Engineer: The target is a DUF6979 family protein from Longimicrobium sp., possibly just one domain of it: MINPKHAGSINEYGDVAIRAVEKIRSGAMVSPAAAWDEAAREVFPCRVHRQKKGCPRGAFLGLCDDGLVLDVPAGSYTRSIDNKAYALRAVELLRSDPNLAVQGRRALWNRVEAKAASHNSQMDVVLALHQNGLLKPR

The starting minibinder is: MKVKLLSKKDIKKLRKKYRKDKIIMMIINELEEGKFESLEDAKNAYQVLLELIEEKTPNDPEAKKLMKKIKKAIKKLEKML

In silico complex, binder last:
């Protein structure tokens, strides 16, 4: 049967993002980068290549850069220009078309990326934070 | 599932070149073991290695040759997906 993690509402990188925000909001951690890295170790304890996947991390830190994540101060947490841009565009689209969230990560990615770049879990981060009320409102 | 798209010769070269980098070595170990949950999982592992090598040794000719082998593996996985 389908593993709940593969059911499409929140996948593992969405889980990393939620855990990272919880660590910051609880006061357990201050740095969004450190919080992401610790959350990734918790979700993927034996798979280093999954812990080190750069695209979803860049998306997460990019949202944090612009102060879009609840209770996470704006800052300069990532140098990833492309992944930050993808995440910011996704937030704009979700704000203007709320039904897009229920269409899933593939549909959101198709709206975000005009070129043939592959989706690498960036939308999983955005959707998880969106669906859990962890993105700041307009 | 089992995915091994780098030769033993190339794995040995990677280990020799990046012996002092623990993160790169751990990913090389994962690629040599070759046990992945999916073709997408395997592709991610090859992509992460490529990115780390490029960051570590961006202008090294031996690294560029190894990166070409890794890019070829990624393209093969993309065709299988």
């Amino acid at each position: 049967m389908i593993n709940p993690k593969h059911a499409g509402s929140i996948n593992e990188y969405g889980d990393v993002a939620i855990r990272a925000v919880e660590k910051i909001r609880s006061g357990a951690m201050v740095s969004p980068a450190a919080a992401w890295d610790e959350a990734a170790r918790e979700v993927f304890p034996c798979r280093v290549h999954r812990q080190k996947k750069g695209c979803p991390r860049g998306a997460f830190l990019g949202l944090c850069d612009d102060g879009l994540v609840l209770d996470v101060p704006a800052g300069s947490y990532t140098r990833s220009i492309d992944n930050k841009a993808y995440a910011l565009r996704a937030v704009e689209l979700l704000r203007s078309d709320p039904n897009l969230a229920v269409q899933g990560r593939r549909a959101l990615w198709n709206r975000v990326e005009a070129k043939a770049a592959s989706h690498n879990s960036q939308m999983d981060v955005v959707l998880a934070l969106h669906q859990n009320g962890l993105l700041k409102p307009r | 599932m089992k995915v091994k798209l780098l030769s033993k010769k190339d794995i040995k070269k990677l280990r020799k070149k990046y012996r002092k980098d623990k993160i790169i070595m751990m990913i090389i170990n994962e690629l040599e073991e070759g046990k992945f949950e999916s073709l997408e999982d395997a592709k991610n592992a090859y992509q992460v290695l490529l990115e780390l090598i490029e960051e570590k040794t961006p202008n090294d000719p031996e690294a560029k040759k190894l990166m070409k082998k890794i890019k070829k593996a990624i393209k093969k996985l993309e065709k299988m997906l």

Analyst: All structures and effects on binding here are computed by a model, not measured.

Engineer: The first candidate puts glutamine in place of the binder's Glu54, a third-helix residue with no lasting target contact. What happens?

Analyst: Predicted binding is essentially unchanged, so the starting design remains the running best. Glutamine makes no lasting contact either, and the lost charge probably matters little away from the interface.

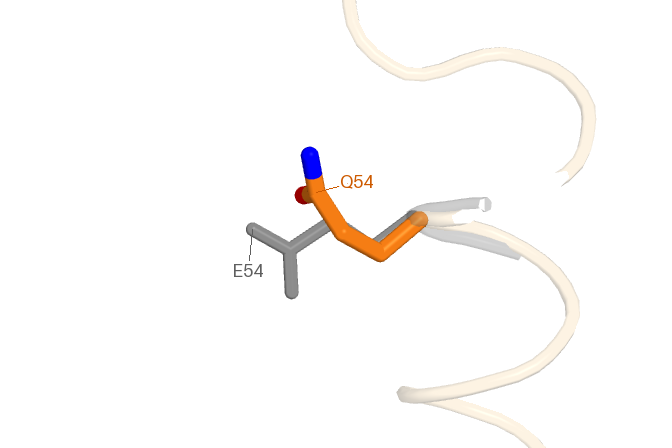
Glutamine in place of binder Glu54, with the old side chain gray and the new one orange; target residues, blue in the close-ups, are too distant to be drawn here. In every panel, a dashed line is a polar contact in that particular model; some don't hold up in repeat predictions, and the text doesn't count them.

Engineer: What about alanine in place of Lys35, a binder loop residue whose backbone hydrogen-bonds to target Arg47?

Analyst: The model sees no real difference, and the running best stands. Alanine keeps that bond, which needs only the main chain, so the lysine side chain seems dispensable.

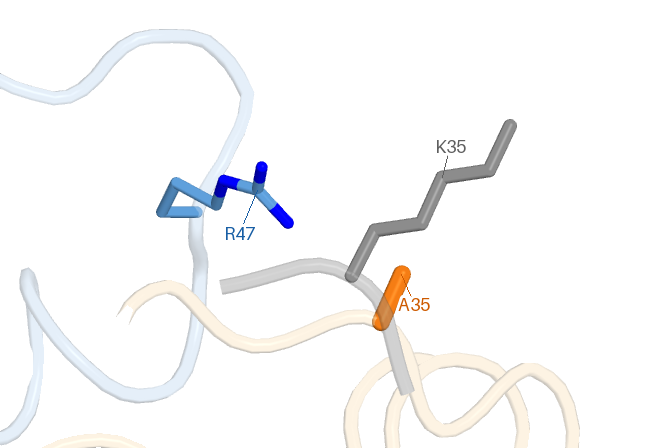
Alanine in place of binder Lys35, with target Arg47.

Engineer: Next come alanines in place of the binder's Ile27 and Val48. Ile27, in the second helix, rests against the target's Val48 and His49; the binder's own Val48, in the third, meets target Lys52.

Analyst: That is expected to hurt badly. The model cannot place this candidate reliably, so its contacts are unknown. Trimming these hydrophobic side chains may hollow out the interface, though their effects cannot be separated here.

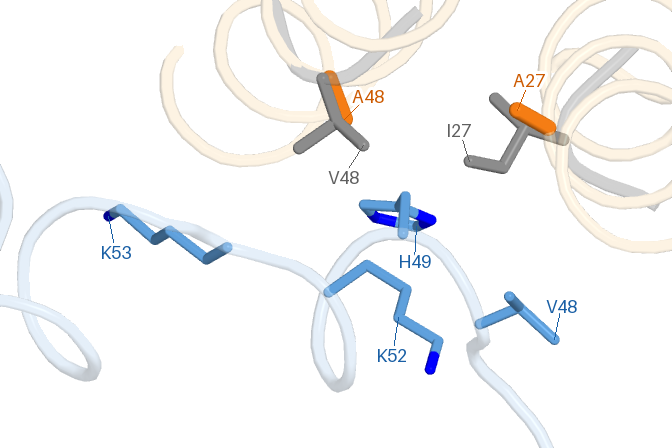
Alanines in place of binder Ile27 and Val48, overlaid on the earlier pose, with target Val48, His49, Lys52 and Lys53.

Engineer: Suppose the binder has lysine in place of Ile27, plus phenylalanine in place of Ile23, which lies against target Lys52 from the second helix.

Analyst: It is far less likely to bind, by the model, and its position is uncertain. Lysine brings positive charge toward an already basic patch, while phenylalanine adds a bulky ring. Either could be responsible.

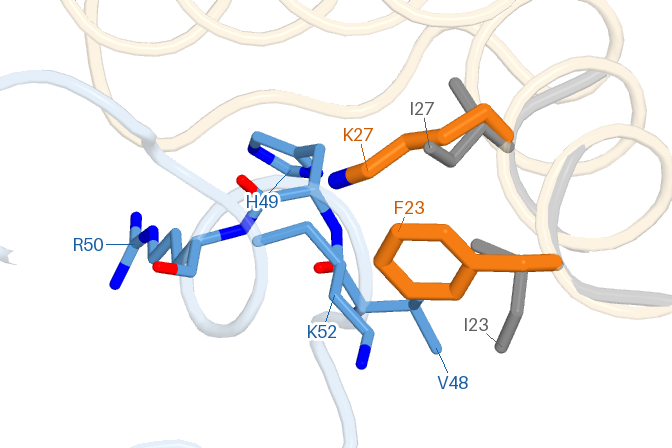
Phenylalanine in place of binder Ile23 and lysine in place of Ile27, overlaid on the earlier pose, with target Val48, His49, Arg50 and Lys52.

Engineer: And leucine in place of Ile23 with alanine in place of Val48? Both binder residues touch target Lys52.

Analyst: The pair is predicted to impair binding severely, with no dependable arrangement of the complex. A lysine's long hydrocarbon stem can nestle against nonpolar groups, and reshaping those neighbors together may spoil the fit.

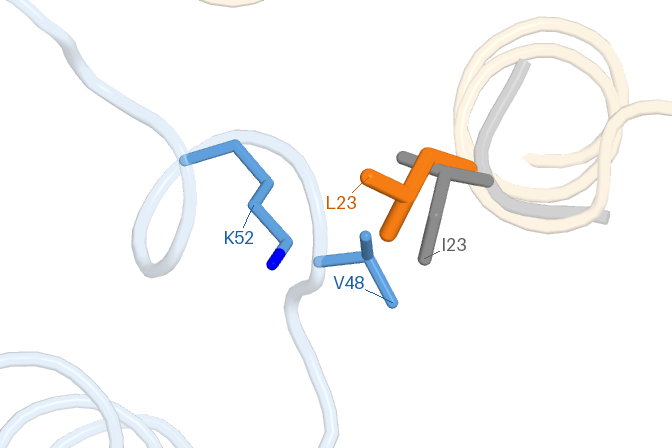
Leucine in place of binder Ile23, overlaid on the earlier pose, with target Val48 and Lys52.

Engineer: Binder Glu30, in the second helix, touches target Val48 and His49, hydrogen-bonding to their backbone and to the histidine itself. Phe36, in the binder's loop, leans on His49 too. What about arginine in place of Glu30 and valine in place of Phe36?

Analyst: Together they are expected to hurt greatly, and no trustworthy placement emerges. Arginine cannot accept hydrogen bonds as a carboxylate does, and valine lacks the ring. Both losses might count.

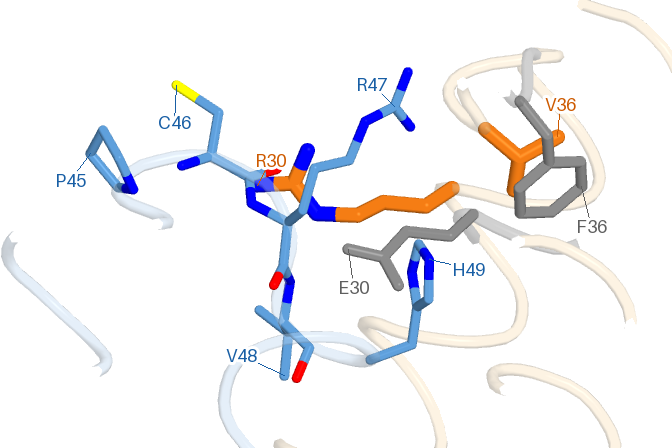
Arginine in place of binder Glu30 and valine in place of Phe36, overlaid on the earlier pose, with target Cys46, Arg47, Val48 and His49.

Engineer: What does glycine in place of the binder's Val48 do alone, given the valine's contact with target Lys52?

Analyst: It is predicted to impair binding sharply, leaving the docking unresolved. Glycine removes the side chain and tends to loosen helices. The earlier alanine pairs also fit a need for nonpolar bulk here.

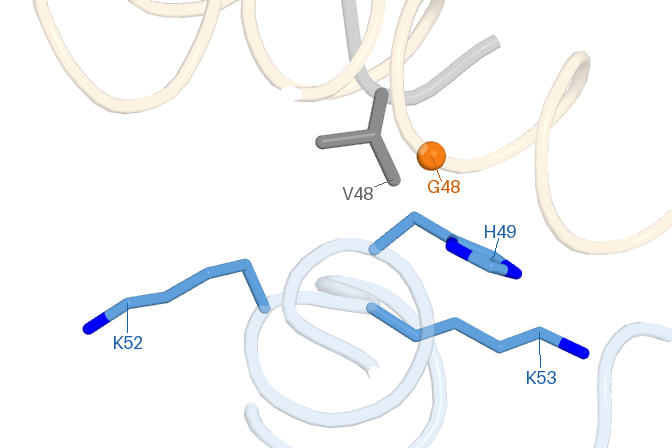
Glycine in place of binder Val48, with target His49, Lys52 and Lys53.

Engineer: Could histidine in place of binder Glu30 take over the bonds to target Val48 and His49?

Analyst: This candidate is less likely to bind, by the model, which settles on no clear placement. Histidine can hydrogen-bond, but its ring probably cannot reproduce the carboxylate's geometry or charge.

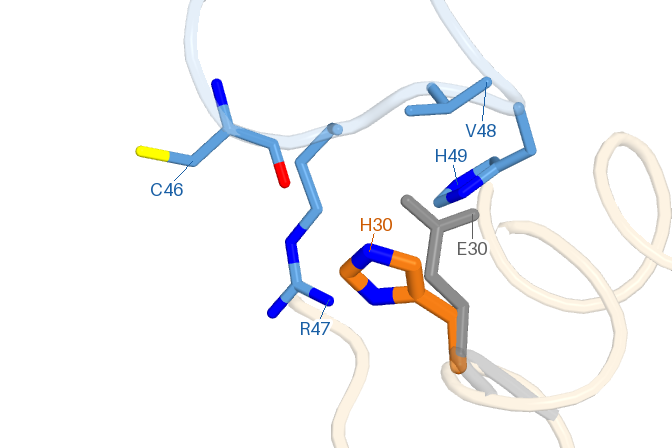
Histidine in place of binder Glu30, overlaid on the earlier pose, with target Cys46, Arg47, Val48 and His49.

Engineer: In the binder's third helix, Asp41 touches and hydrogen-bonds to target His49 and forms a salt bridge with target Arg50. How does methionine in place of Asp41 fare?

Analyst: It is expected to hurt a great deal. The modelled complex is too uncertain to read, but an uncharged, greasy side chain cannot form a salt bridge, which is a plausible cause.

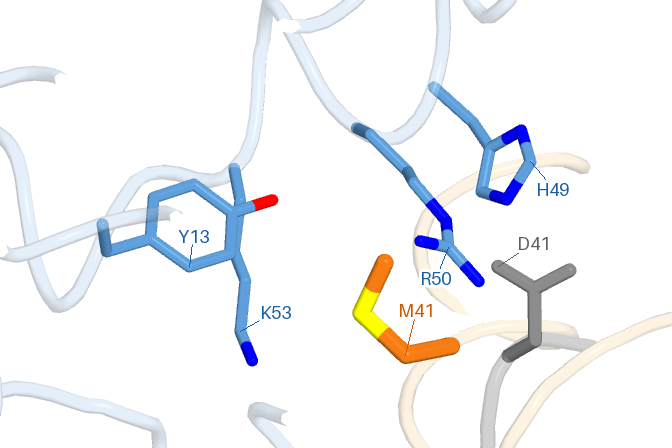
Methionine in place of binder Asp41, with target Tyr13, His49, Arg50 and Lys53.

Engineer: Aspartate in place of binder Glu30 keeps the acid that bonds to target Val48 and His49. What follows?

Analyst: The replacement is predicted to impair binding heavily, with no reliable docking. Aspartate is one carbon shorter and may fall short of the target's backbone. Charge alone seems insufficient.

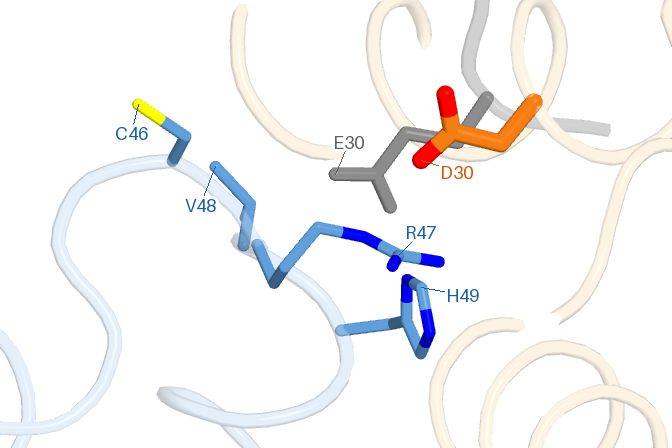
Aspartate in place of binder Glu30, with target Cys46, Arg47, Val48 and His49.

Engineer: And serine in place of binder Asp41, the partner of target His49 and Arg50?

Analyst: That candidate is much less likely to bind, by the model, and its contacts cannot be established. Serine is polar but short and neutral. Together with methionine, it suggests this position needs negative charge.

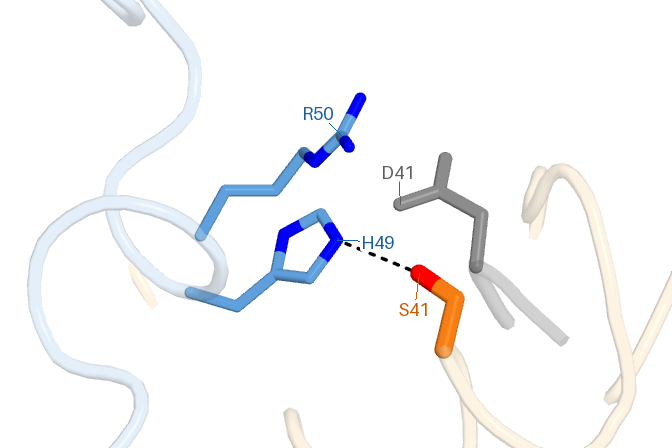
Serine in place of binder Asp41, with target His49 and Arg50.

Engineer: Now the binder has tyrosine in place of Ile23, beside target Lys52, and glutamine in place of Glu51, a third-helix residue that only grazes target Gly54.

Analyst: The combination is expected to hurt, and its placement is doubtful. The ring may fit poorly where isoleucine sits, but the lost charge could also contribute.

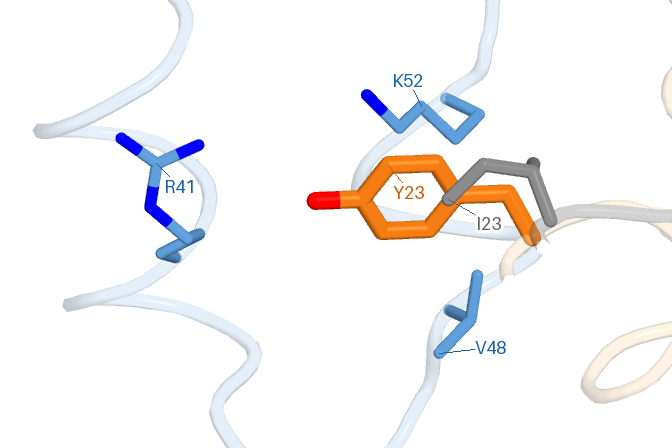
Tyrosine in place of binder Ile23, with target Arg41, Val48 and Lys52.

Engineer: What about just asparagine in place of binder Phe36, the ring against target His49?

Analyst: It is predicted to impair binding, and the complex is again poorly defined. A small amide probably cannot cover the histidine as phenylalanine does. The running best is still the starting design.

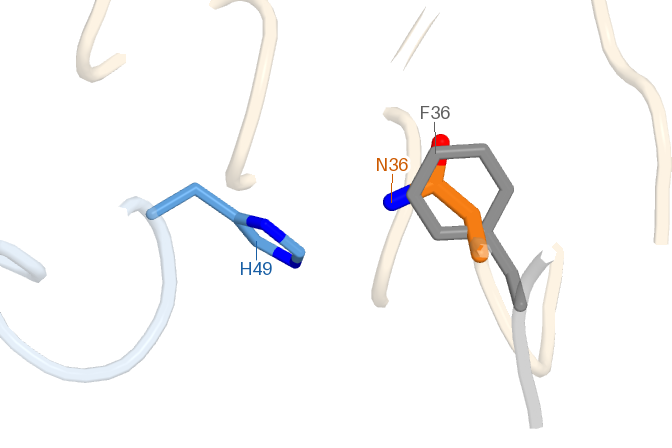
Asparagine in place of binder Phe36, with target His49.

Engineer: How about glutamate in place of binder Asp41, facing target His49 and Arg50?

Analyst: This is expected to help, and it becomes the running best. Glu41 keeps the interactions with both and adds a salt bridge to target Arg47, probably because the same charge now reaches farther. Elsewhere, binder Asn44 gains a hydrogen bond to target Asn120, while binder Glu30 stops pressing against His49 but keeps its hydrogen bonds.

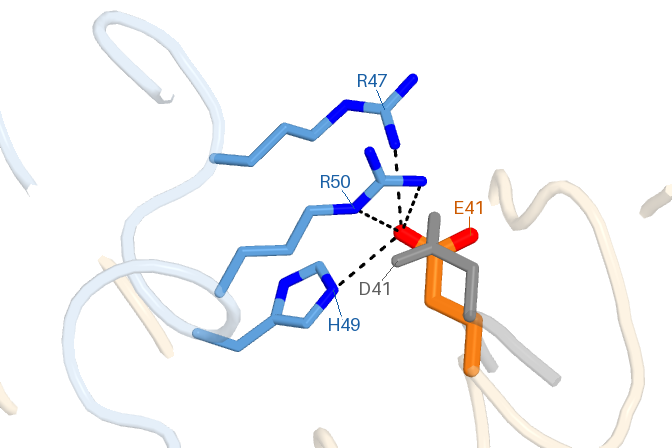
Glutamate in place of binder Asp41, with target Arg47, His49 and Arg50.

Engineer: With Glu41 kept, what does aspartate in place of Asn44 do? That residue, in the binder's third helix, now hydrogen-bonds to target Asn120.

Analyst: The candidate is more likely to bind, by the model, and takes over as the running best. Asp44 retains that bond, lies against target Lys53 and forms a salt bridge with it. Nearly the same shape with added negative charge seems to suit this basic patch.

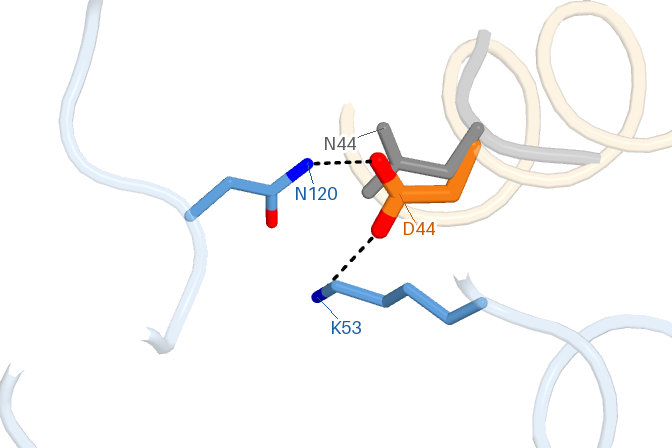
Aspartate in place of binder Asn44, with target Lys53 and Asn120.

Engineer: On top of those come proline in place of Lys22 and alanine in place of Met26, both in the binder's second helix. Lys22 has no lasting target contact, and Met26 touches the target's Val48.

Analyst: The pair is predicted to improve binding, so both enter the running best. Ala26 still touches that valine, and Pro22 makes no steady contact, so the contacts do not explain the gain. Proline might steady the helix's start, or alanine might allow a closer approach; neither can be credited alone.

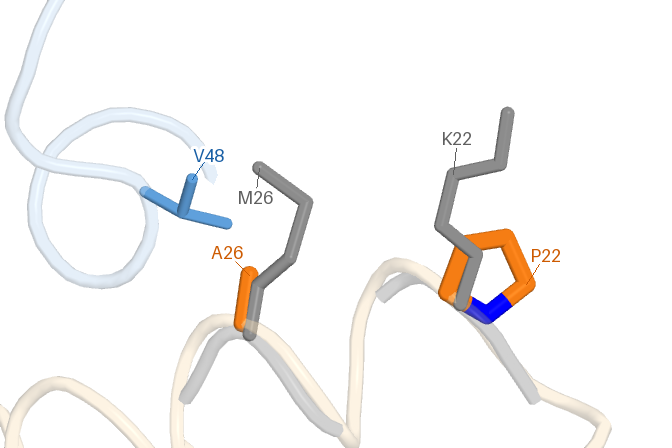
Proline in place of binder Lys22 and alanine in place of Met26, with target Val48.

Engineer: What about methionine in place of binder Ile23, against target Lys52?

Analyst: That is expected to hurt substantially and is not kept. Methionine still touches Lys52, and the binder's Val48 gains contact with target His49, so no lost contact accounts for it. Isoleucine's compact, branched shape may matter, which would also fit the pairs containing leucine, phenylalanine or tyrosine.

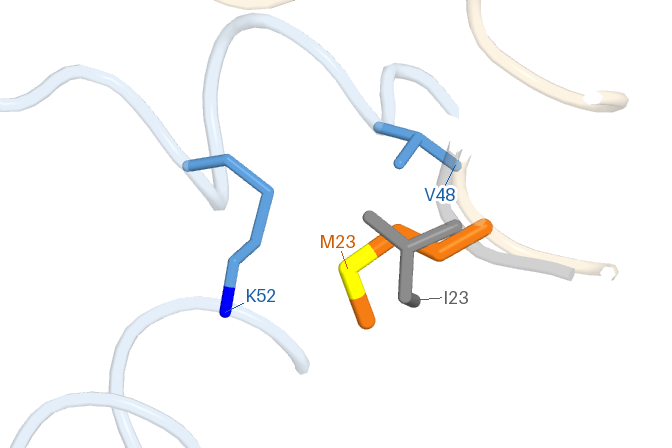
Methionine in place of binder Ile23, with target Val48 and Lys52.

Engineer: Binder Glu30 now lies against target Arg47 and Val48 and still hydrogen-bonds to Val48 and His49. What happens with valine in place of Glu30?

Analyst: This candidate is far less likely to bind, by the model, and the running best stands. Valine merely touches His49, with no hydrogen bonds. The binder also loses the Lys35 backbone bond to Arg47 and the Phe36 contact with His49, suggesting that glutamate helps hold the neighboring loop against the target.

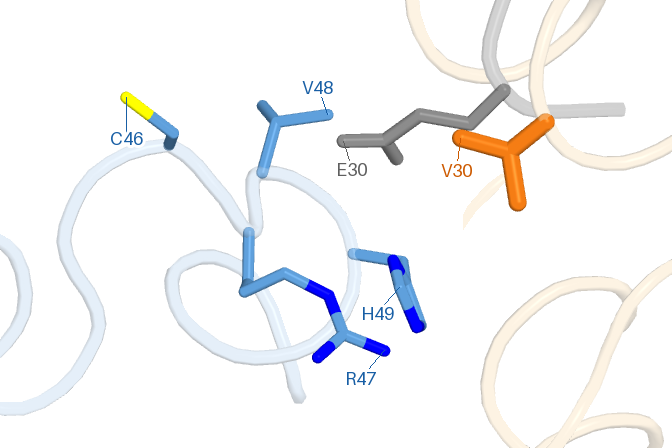
Valine in place of binder Glu30, with target Cys46, Arg47, Val48 and His49.

Engineer: And isoleucine in place of binder Ala26, next to the target's Val48?

Analyst: It is predicted to impair binding and is dropped. Isoleucine keeps that contact, while binder Glu41 gains close contact with target Arg50 and binder Val48 with target His49. More contacts are not necessarily better: the branched side chain may nudge the helices into a poorer fit.

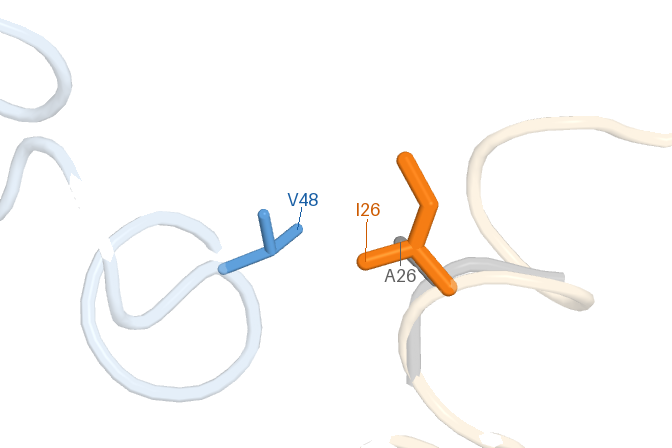
Isoleucine in place of binder Ala26, with target Val48.

Engineer: Which design is best overall?

Analyst: The one carrying Pro22, Ala26, Glu41 and Asp44. It is far more likely to bind than the start, by the model, and its interface is confidently predicted. Its sequence is: MKVKLLSKKDIKKLRKKYRKDPIIMAIINELEEGKFESLEEAKDAYQVLLELIEEKTPNDPEAKKLMKKIKKAIKKLEKML

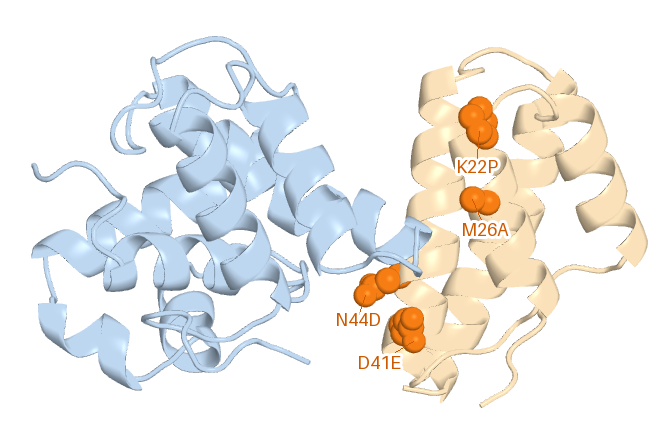
The whole final complex, with the target pale blue, the binder pale orange and side chains that differ from the start as orange spheres.

Engineer: What does this target want from a binder?

Analyst: The predictions favor acids of suitable length facing the target's basic stretch from Arg47 to Lys53. Binder Glu30 bonds to His49 and the nearby backbone, Glu41 reaches Arg47, His49 and Arg50, and Asp44 pairs with Lys53. Binder Glu37 also bridges to Arg50, though its importance is untested.

They also favor closely fitted nonpolar side chains on the binder: Ile23 and Val48 against target Lys52, Phe36 against target His49, and Ile27 against target Val48 and His49, although Ile27 is only changed in pairs. Alanine is preferred to isoleucine at binder position 26, in a design that also carries Pro22, while positions 35 and 54 tolerate the replacements tried.

By the model, the things to avoid are shortening or neutralizing binder Glu30, removing the charge at 41, stripping the side chain at 48 or the ring at 36, and assuming that another hydrophobic residue can stand in for Ile23.